# Side-chain changes in a minibinder against an archaeal V-type ATP synthase subunit F

Target, V-type ATP synthase subunit F from a Thermoprotei archaeon: MTIVAIGSDISIESLKILGARVLLVKDIENKDELAQIYSTILDSRAVIIEEELYKVVSNDLENILSTMSRPPLLIVVPNFKKPETDRLKELHERISLAIGVKLKWSK

Starting binder, 66 residues: DELAKEFFKLAEDAIKKAKSKKASKKQKKTIAEALIIMGLSMLENGHISKEEFEDHYEEVLEFYNQ

Computed backbone of the complex, before any changes:
């Protein structure tokens, strides 16, 4: 599974253990960095991208992906600079929505 | 589903590597959050069942708490 992980925070580098190619973005408005991002996404099966970066590129990315017969799976992650408690709260809410209301996790 | 099989192997391998390399607490948390979010994306796109996601979540949570 070819994975690309794209982020602005250094914690994204930890995702290399997934076998992901990591792109650490310095300036999302830089045309050369954007071109590299899009090119790398085209060759991937899954893309992990920070939500703030995704918001900047989402329109262009949606246009590109709409032309592909097998677009990569998009995985939007929160900015890892956000407090852990906020990220975990948001994550627990997403899990509850995805698997149905009131499933107990602490079994 | 071929994507599901690839994902579960990737997740298993990643957890094993993180344990063997004695990843820091911060690194484990980042890896665990990513694996859970990837599992949610797989579930939402119909690549895995709710039961498969629950099994995945329990494994990742165990890793996260070590």
């Amino acid at each position: 599974m070819t994975i690309v992980a794209i982020g602005s925070d250094i914690s994204i580098e930890s995702l290399k253990i997934l076998g992901a190619r990591v792109l650490l973005v310095k300036d999302i408005e830089n045309k050369d960095e954007l071109a590299q991002i899009y090119s790398t996404i085209l060759d991937s099966r899954a893309v992990i991208i920070e939500e703030e970066l995704y918001k900047v590129v989402s329109n262009d990315l949606e246009n590109i992906l709409s032309t592909m017969s097998r677009p990569p799976l998009l995985i939007v992650v929160p900015n890892f600079k956000k407090p852990e408690t906020d990220r975990l709260k948001e994550l627990h809410e997403r899990i509850s929505l995805a698997i149905g209301v009131k499933l107990k996790w602490s079994k | 589903d071929e994507l599901a099989k690839e994902f579960f192997k990737l997740a298993e391998d990643a957890i094993k590597k993180a344990k063997s390399k004695k990843a820091s607490k911060k690194q484990k948390k980042t890896i665990a959050e990513a694996l859970i979010i990837m599992g949610l994306s797989m579930l939402e796109n119909g690549h895995i069942s709710k039961e498969e996601f629950e099994d995945h979540y329990e494994e990742v949570l165990e890793f996260y708490n070590q």

The site is a largely nonpolar surface, formed by target strand residues I3, I48, L73, I75 and V77 and helical residues including L15, I17, L18, L91, I95 and I99. Charged target residues R45, E84 and R87 border it. Binder helix 2 lies across the middle, with helix 1 toward target M1 and L18 and helix 3 toward target I99 and W105.

All structures and outcomes described here are computed, and none has been measured experimentally. Each design is built from and compared with the reference, the best design up to that point. Changes always refer to binder residues.

## 1. E6S and K50M

Together, E6S in helix 1 and K50M in helix 3 score below the starting binder, which stays the reference. Binder E6 forms a hydrogen bond with the backbone of target M1 and a salt bridge with target R45. The shorter serine still touches M1 but makes neither polar interaction. At position 50, methionine rests against target I99 as lysine does. The design does not reveal which change is responsible.

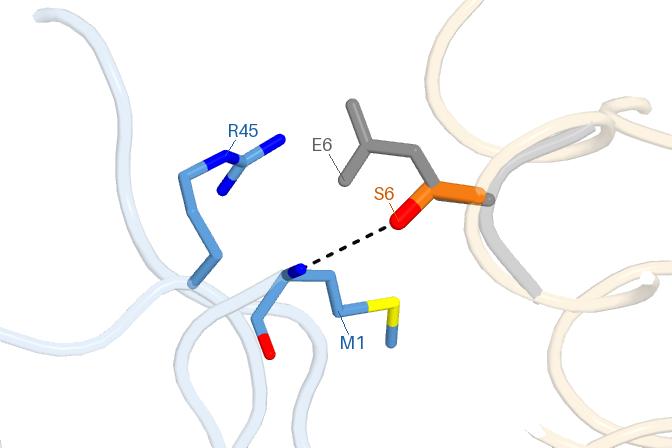
Binder change E6S beside target M1 and R45, with the old side chain in gray, the new one in orange and target residues in blue. In every panel, a dashed line is a polar contact in that particular model; the text follows the consensus of the predictions, so the two can differ.

## 2. K29E

Reversing a charge in helix 2 with K29E is expected to enhance affinity. Lysine pairs with target E84, whereas glutamate forms a salt bridge with target R87 and lies near the like charge of E84. Binder K26 gains a hydrogen bond to the backbone of target F80, though it now sits close to the positive R87, and binder T30 meets target L15. The new pairing and these adjustments may outweigh the repulsions. This design becomes the reference.

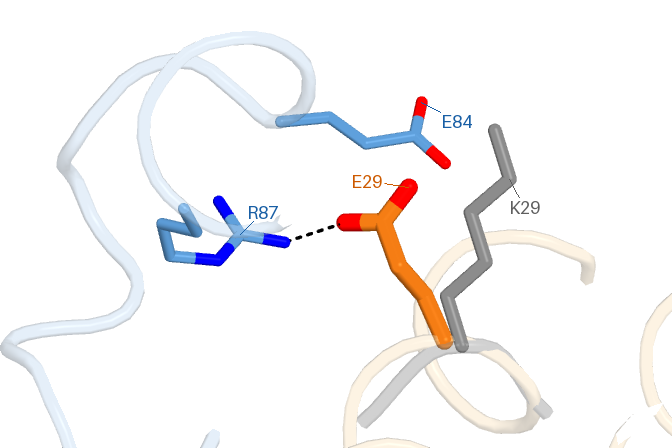
K29E with target E84 and R87.

## 3. E33Y

E33Y, in helix 2, scores below the reference. Glutamate lies against target F80 and R87 and forms a salt bridge with the latter. Tyrosine extends the contact to target P78, L88 and L91 but cannot supply a negative charge, and binder K26 loses its hydrogen bond to target F80. The charge pair appears to be worth more here than the added surface.

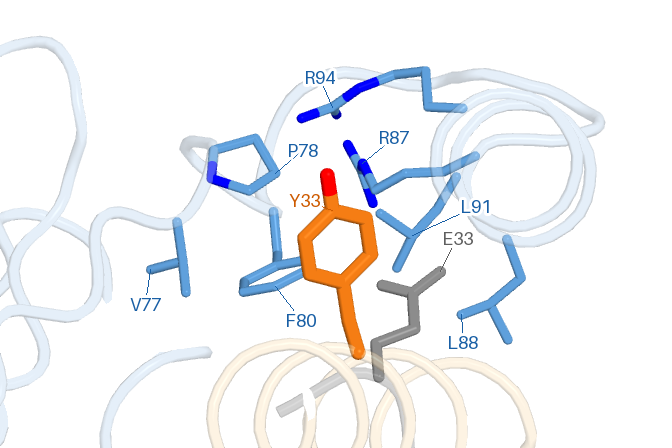
E33Y among target P78, F80, R87, L88 and L91.

## 4. L61Y

With L61Y in helix 3, the score is essentially unchanged. Leucine touches target W105, and tyrosine keeps that contact while reaching target K104. There seems to be room for a ring beside this loop, but no evident reward for it, and the reference keeps leucine.

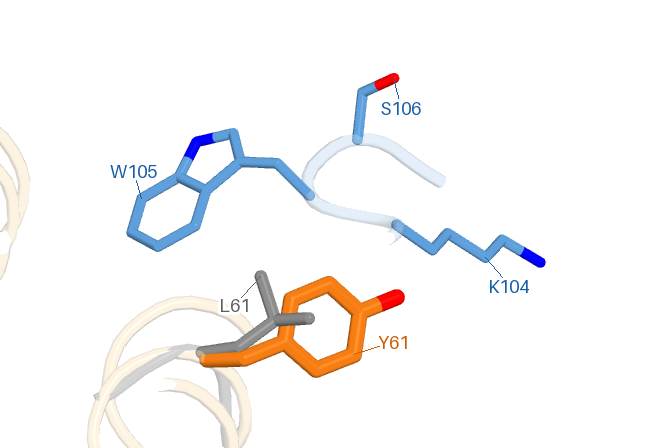
L61Y near target K104, W105 and S106.

## 5. L61I

L61I likewise scores level with the reference and is not retained. Isoleucine has the size and nonpolar character of leucine, branches closer to the backbone, and still meets target W105. Binder A32 and E33 also come into contact with that tryptophan, without apparent benefit.

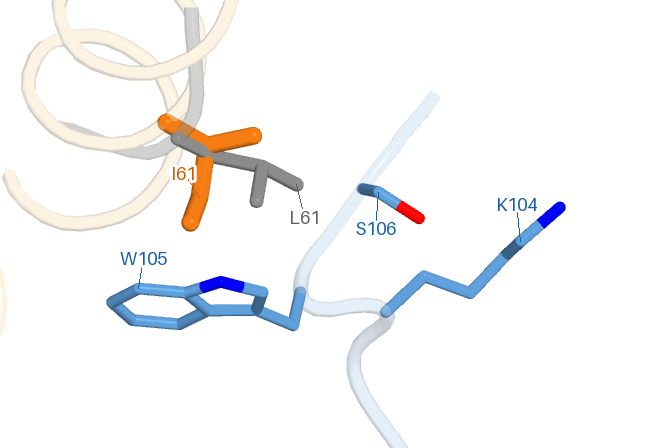
L61I alongside target K104, W105 and S106.

## 6. Y64L

Y64L, near the end of helix 3, is expected to reduce affinity. The tyrosine forms a hydrogen bond with target E84, which leucine cannot do, and the new side chain lies against target W105 instead. Farther away, binder K26 loses its hydrogen bond to target F80 and binder Q27 parts from target S14. The cost may come from this wider rearrangement, and the contacts do not single out a cause.

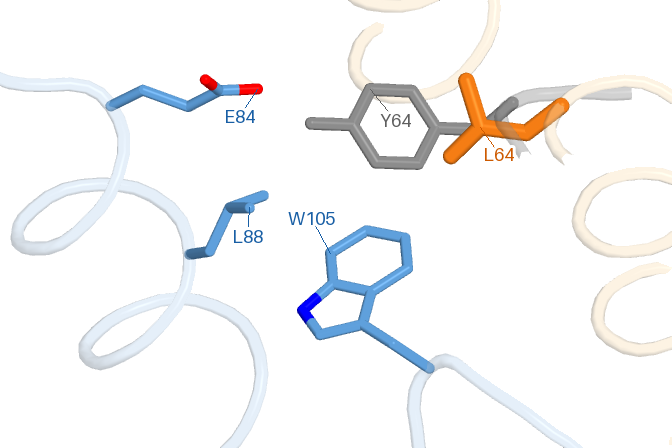
Y64L with target E84, L88 and W105.

## 7. L10F and E33L

The combination of L10F in helix 1 and E33L in helix 2 scores far below the reference. Phenylalanine keeps the contacts of binder L10 with target I3 and L18 but loses target M1, as does binder L3. Leucine at 33 touches target P78 and F80 and gives up the salt bridge with target R87. That loss echoes design 3 and plausibly contributes, although its share cannot be separated from that of L10F.

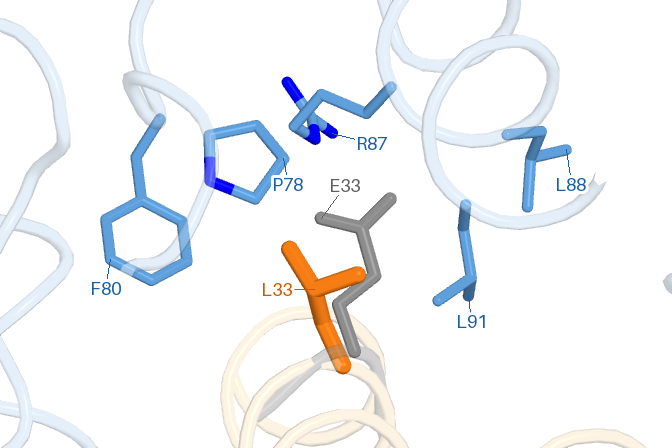
E33L among target P78, F80, R87, L88 and L91.

## 8. E6Q

E6Q makes no appreciable difference to predicted affinity, so the reference stands. Glutamine touches target M1 but lacks the glutamate's hydrogen bond to that residue's backbone and its salt bridge with target R45. Binder L3 now lies against R45. These polar interactions seem dispensable, which makes their loss an incomplete explanation for design 1.

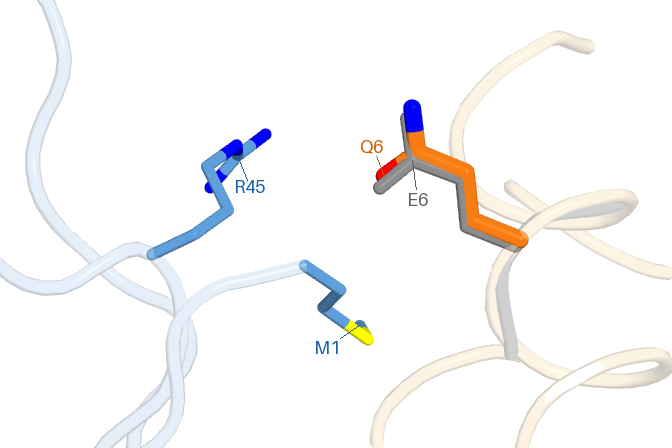
E6Q beside target M1 and R45.

## 9. K50F

K50F scores about the same as the reference and is set aside. In the reference, lysine touches target I99 and donates a hydrogen bond to its backbone. Phenylalanine trades that bond for broader nonpolar contact with target I99, V101 and L103, while the salt bridge between binder E29 and target R87 disappears. The gains and losses may cancel.

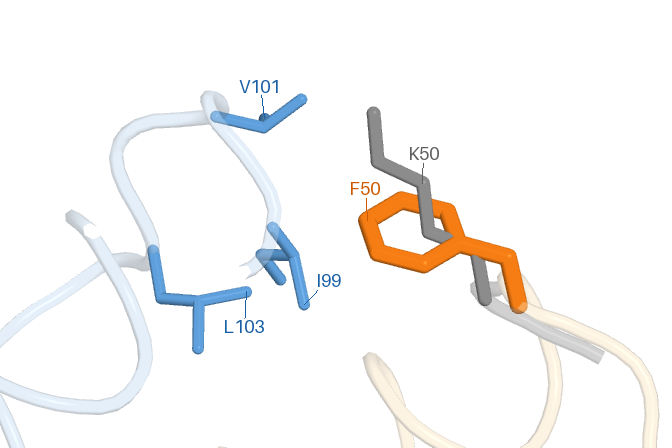
K50F near target I99, V101 and L103.

## 10. M38F

M38F, in the middle of helix 2, scores above the reference. Methionine contacts target I48 and I75. Phenylalanine keeps both and also reaches target M1, I3 and A46. A broad, rigid ring probably fills this hydrophobic hollow over the strands more completely than a slender, flexible chain does. The new reference carries K29E and M38F.

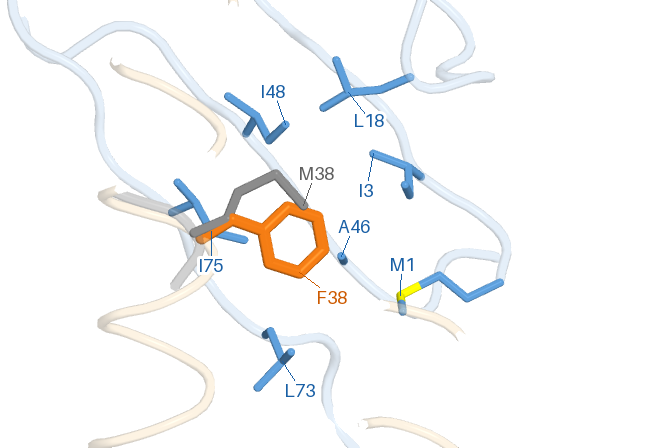
M38F among target M1, I3, A46, I48 and I75.

## 11. Y57V

Predicted affinity holds steady with Y57V in helix 3, and the change is not kept. Tyrosine lies against target H92 and L103 and forms a hydrogen bond with the histidine, whereas the small valine retains only L103. Elsewhere, binder K26 regains its hydrogen bond to target F80, and binder E29 its salt bridge with target R87. Either these compensate or the H92 interaction contributes little.

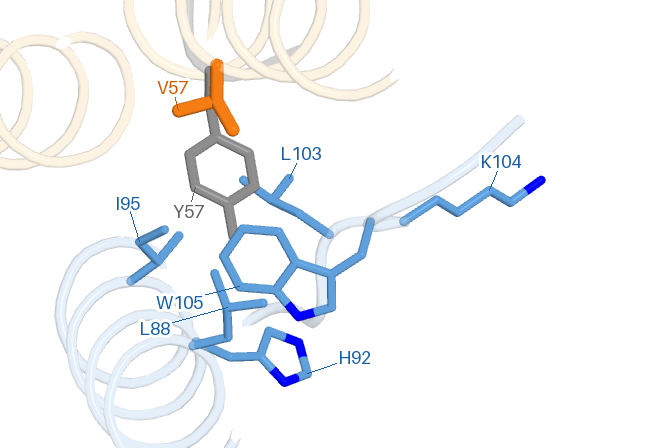
Y57V with target H92, I95, L103 and W105.

## 12. K26V and H47I

Pairing K26V in helix 2 with H47I in a binder loop is expected to reduce affinity. Valine removes a positive charge from the vicinity of target R87 but makes no consistent contact of its own. Histidine and isoleucine at 47 both only graze target L73. Binder E6 and E29 gain salt bridges with target R45 and R87, respectively, while binder M42 loses target L73. These contacts do not clearly explain the decline, and neither change is isolated.

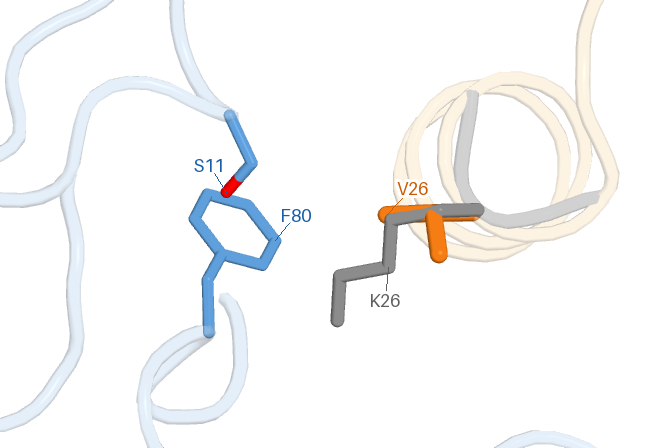
K26V near target S11 and F80.

## 13. M42T and L61M

M42T in helix 2, combined with L61M in helix 3, scores below the reference. Binder M42 rests on target L73 and binder L61 on target W105, but neither replacement keeps a stable contact, and the binder shifts on the target. Losing nonpolar support in two separate places may allow this movement, though either change could dominate.

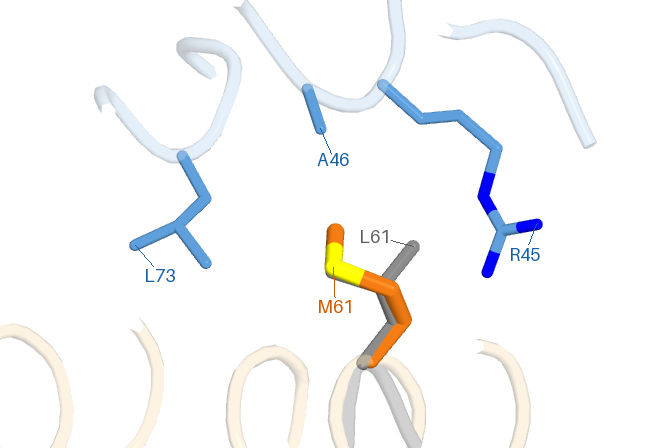
L61M, with the old binder laid onto the new pose and target R45, A46 and L73 drawn.

## 14. Y64A

Y64A leaves the score about where it was, and the reference is unchanged. In this reference the tyrosine lies against target L88, with no hydrogen bond to target E84, and alanine only brushes L88. The ring therefore seems nonessential. Because design 6 starts from a different reference, its decline need not mean that leucine suits this position less than alanine does.

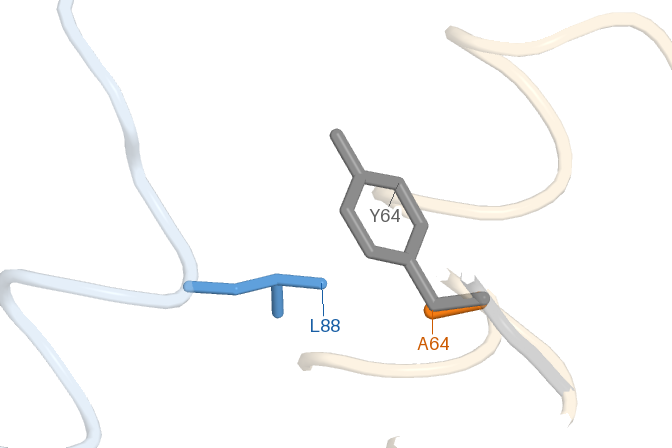
Y64A beside target L88.

## 15. K17E

The charge reversal K17E in helix 1 has no clear effect on predicted affinity and is not adopted. Both side chains touch target I17, presumably through their methylene groups. Neither has a charged partner on the target, which may explain why the sign of the charge matters so little.

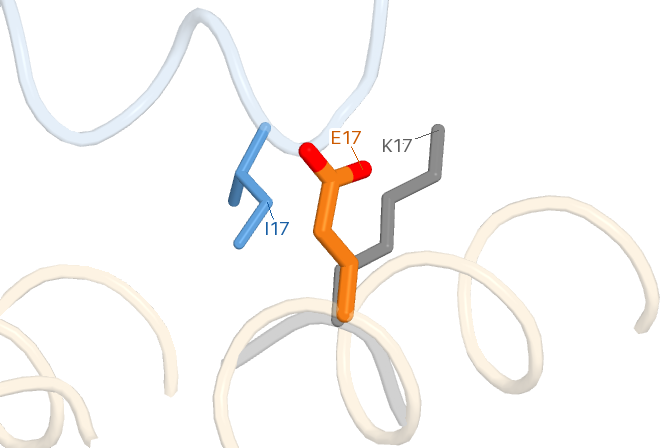
Binder K17E next to target I17.

## 16. E33N

E33N is expected to reduce affinity. Glutamate touches target P78 and pairs with target R87, while the shorter, neutral asparagine contacts target L91 instead. Binder E29 also loses its contact with R87. Aromatic, aliphatic and polar replacements at 33 have now all accompanied lower scores, and their shared loss of the salt bridge is the simplest explanation.

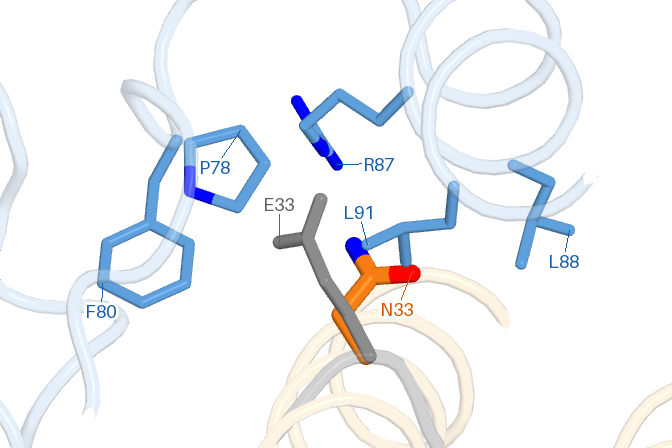
E33N among target P78, F80, R87, L88 and L91.

## 17. E54N

E54N, in helix 3, scores on a par with the reference and is not carried forward. Glutamate and asparagine both lie against target L103, and the other contacts are unchanged. Unlike binder E33, this glutamate has no salt bridge with the target to lose.

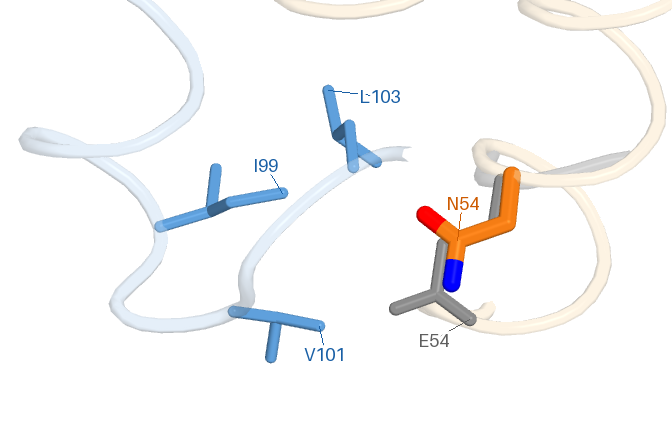
E54N near target I99, V101 and L103.

## 18. I37A and S41V

I37A and S41V, one turn apart in helix 2, are together expected to enhance affinity. Isoleucine contacts target I75, V77 and L91, which alanine only skims. Serine is in marginal contact with the target strand, whereas valine sits against L73 and I75. Binder E29 also recovers its salt bridge with target R87. Less bulk at 37 and more nonpolar surface at 41 may seat the helix better, but neither change is tested alone. Both are retained.

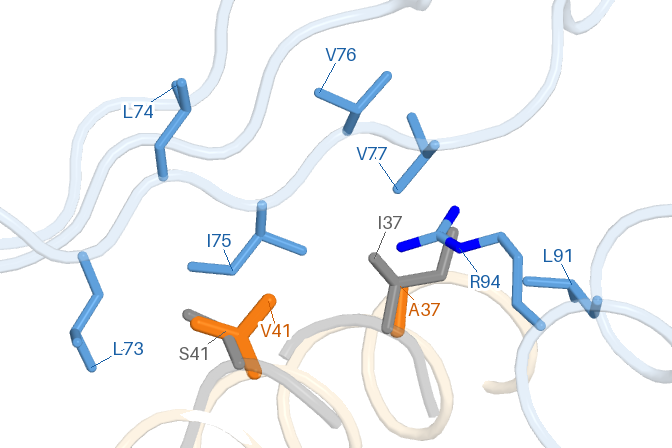
I37A and S41V with target L73, I75, V77, L91 and R94.

## The final design

Design 18 is the best overall. It carries K29E, I37A, M38F and S41V, scores far above the starting binder, and has a confidently predicted interface.

Final binder: DELAKEFFKLAEDAIKKAKSKKASKKQKETIAEALIAFGLVMLENGHISKEEFEDHYEEVLEFYNQ

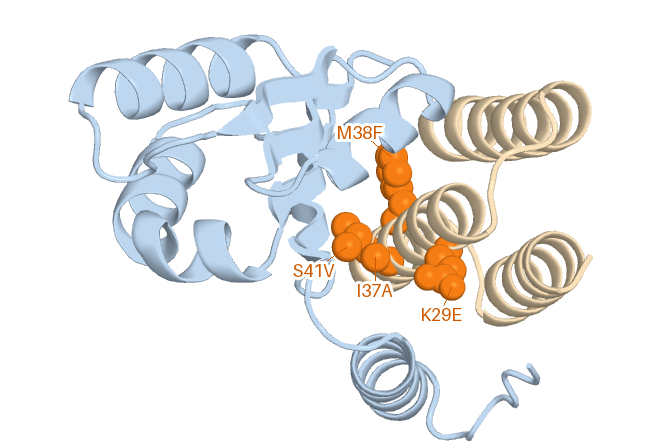
The final complex, with the target in pale blue, the binder in pale orange and side chains that differ from the start as orange spheres.

## What the target favors

The predictions favor a binder whose second helix fits closely over the target's hydrophobic strands. Phenylalanine at binder position 38 suits the hollow lined by target I3, A46, I48 and I75, and a small alanine at 37 is favored in combination with valine at 41. Binder L10, A34, L35, I36, L40 and F53 add nonpolar contacts with target L15, L18 and I95, although their individual importance is untested.

Beside this core, the predictions favor negative charge facing target R87. Glutamate is preferred to lysine at binder position 29, and every design that replaces binder E33 scores lower, even when the new residue covers more surface.

Binder positions 6, 17, 50, 54, 57, 61 and 64 each tolerate at least one replacement without gain, so extra contacts there seem to offer little. Besides losing E33, the changes to avoid are Y64L and the pairs E6S with K50M, K26V with H47I, and M42T with L61M. The last of these suggests preserving nonpolar contact with target L73 and W105.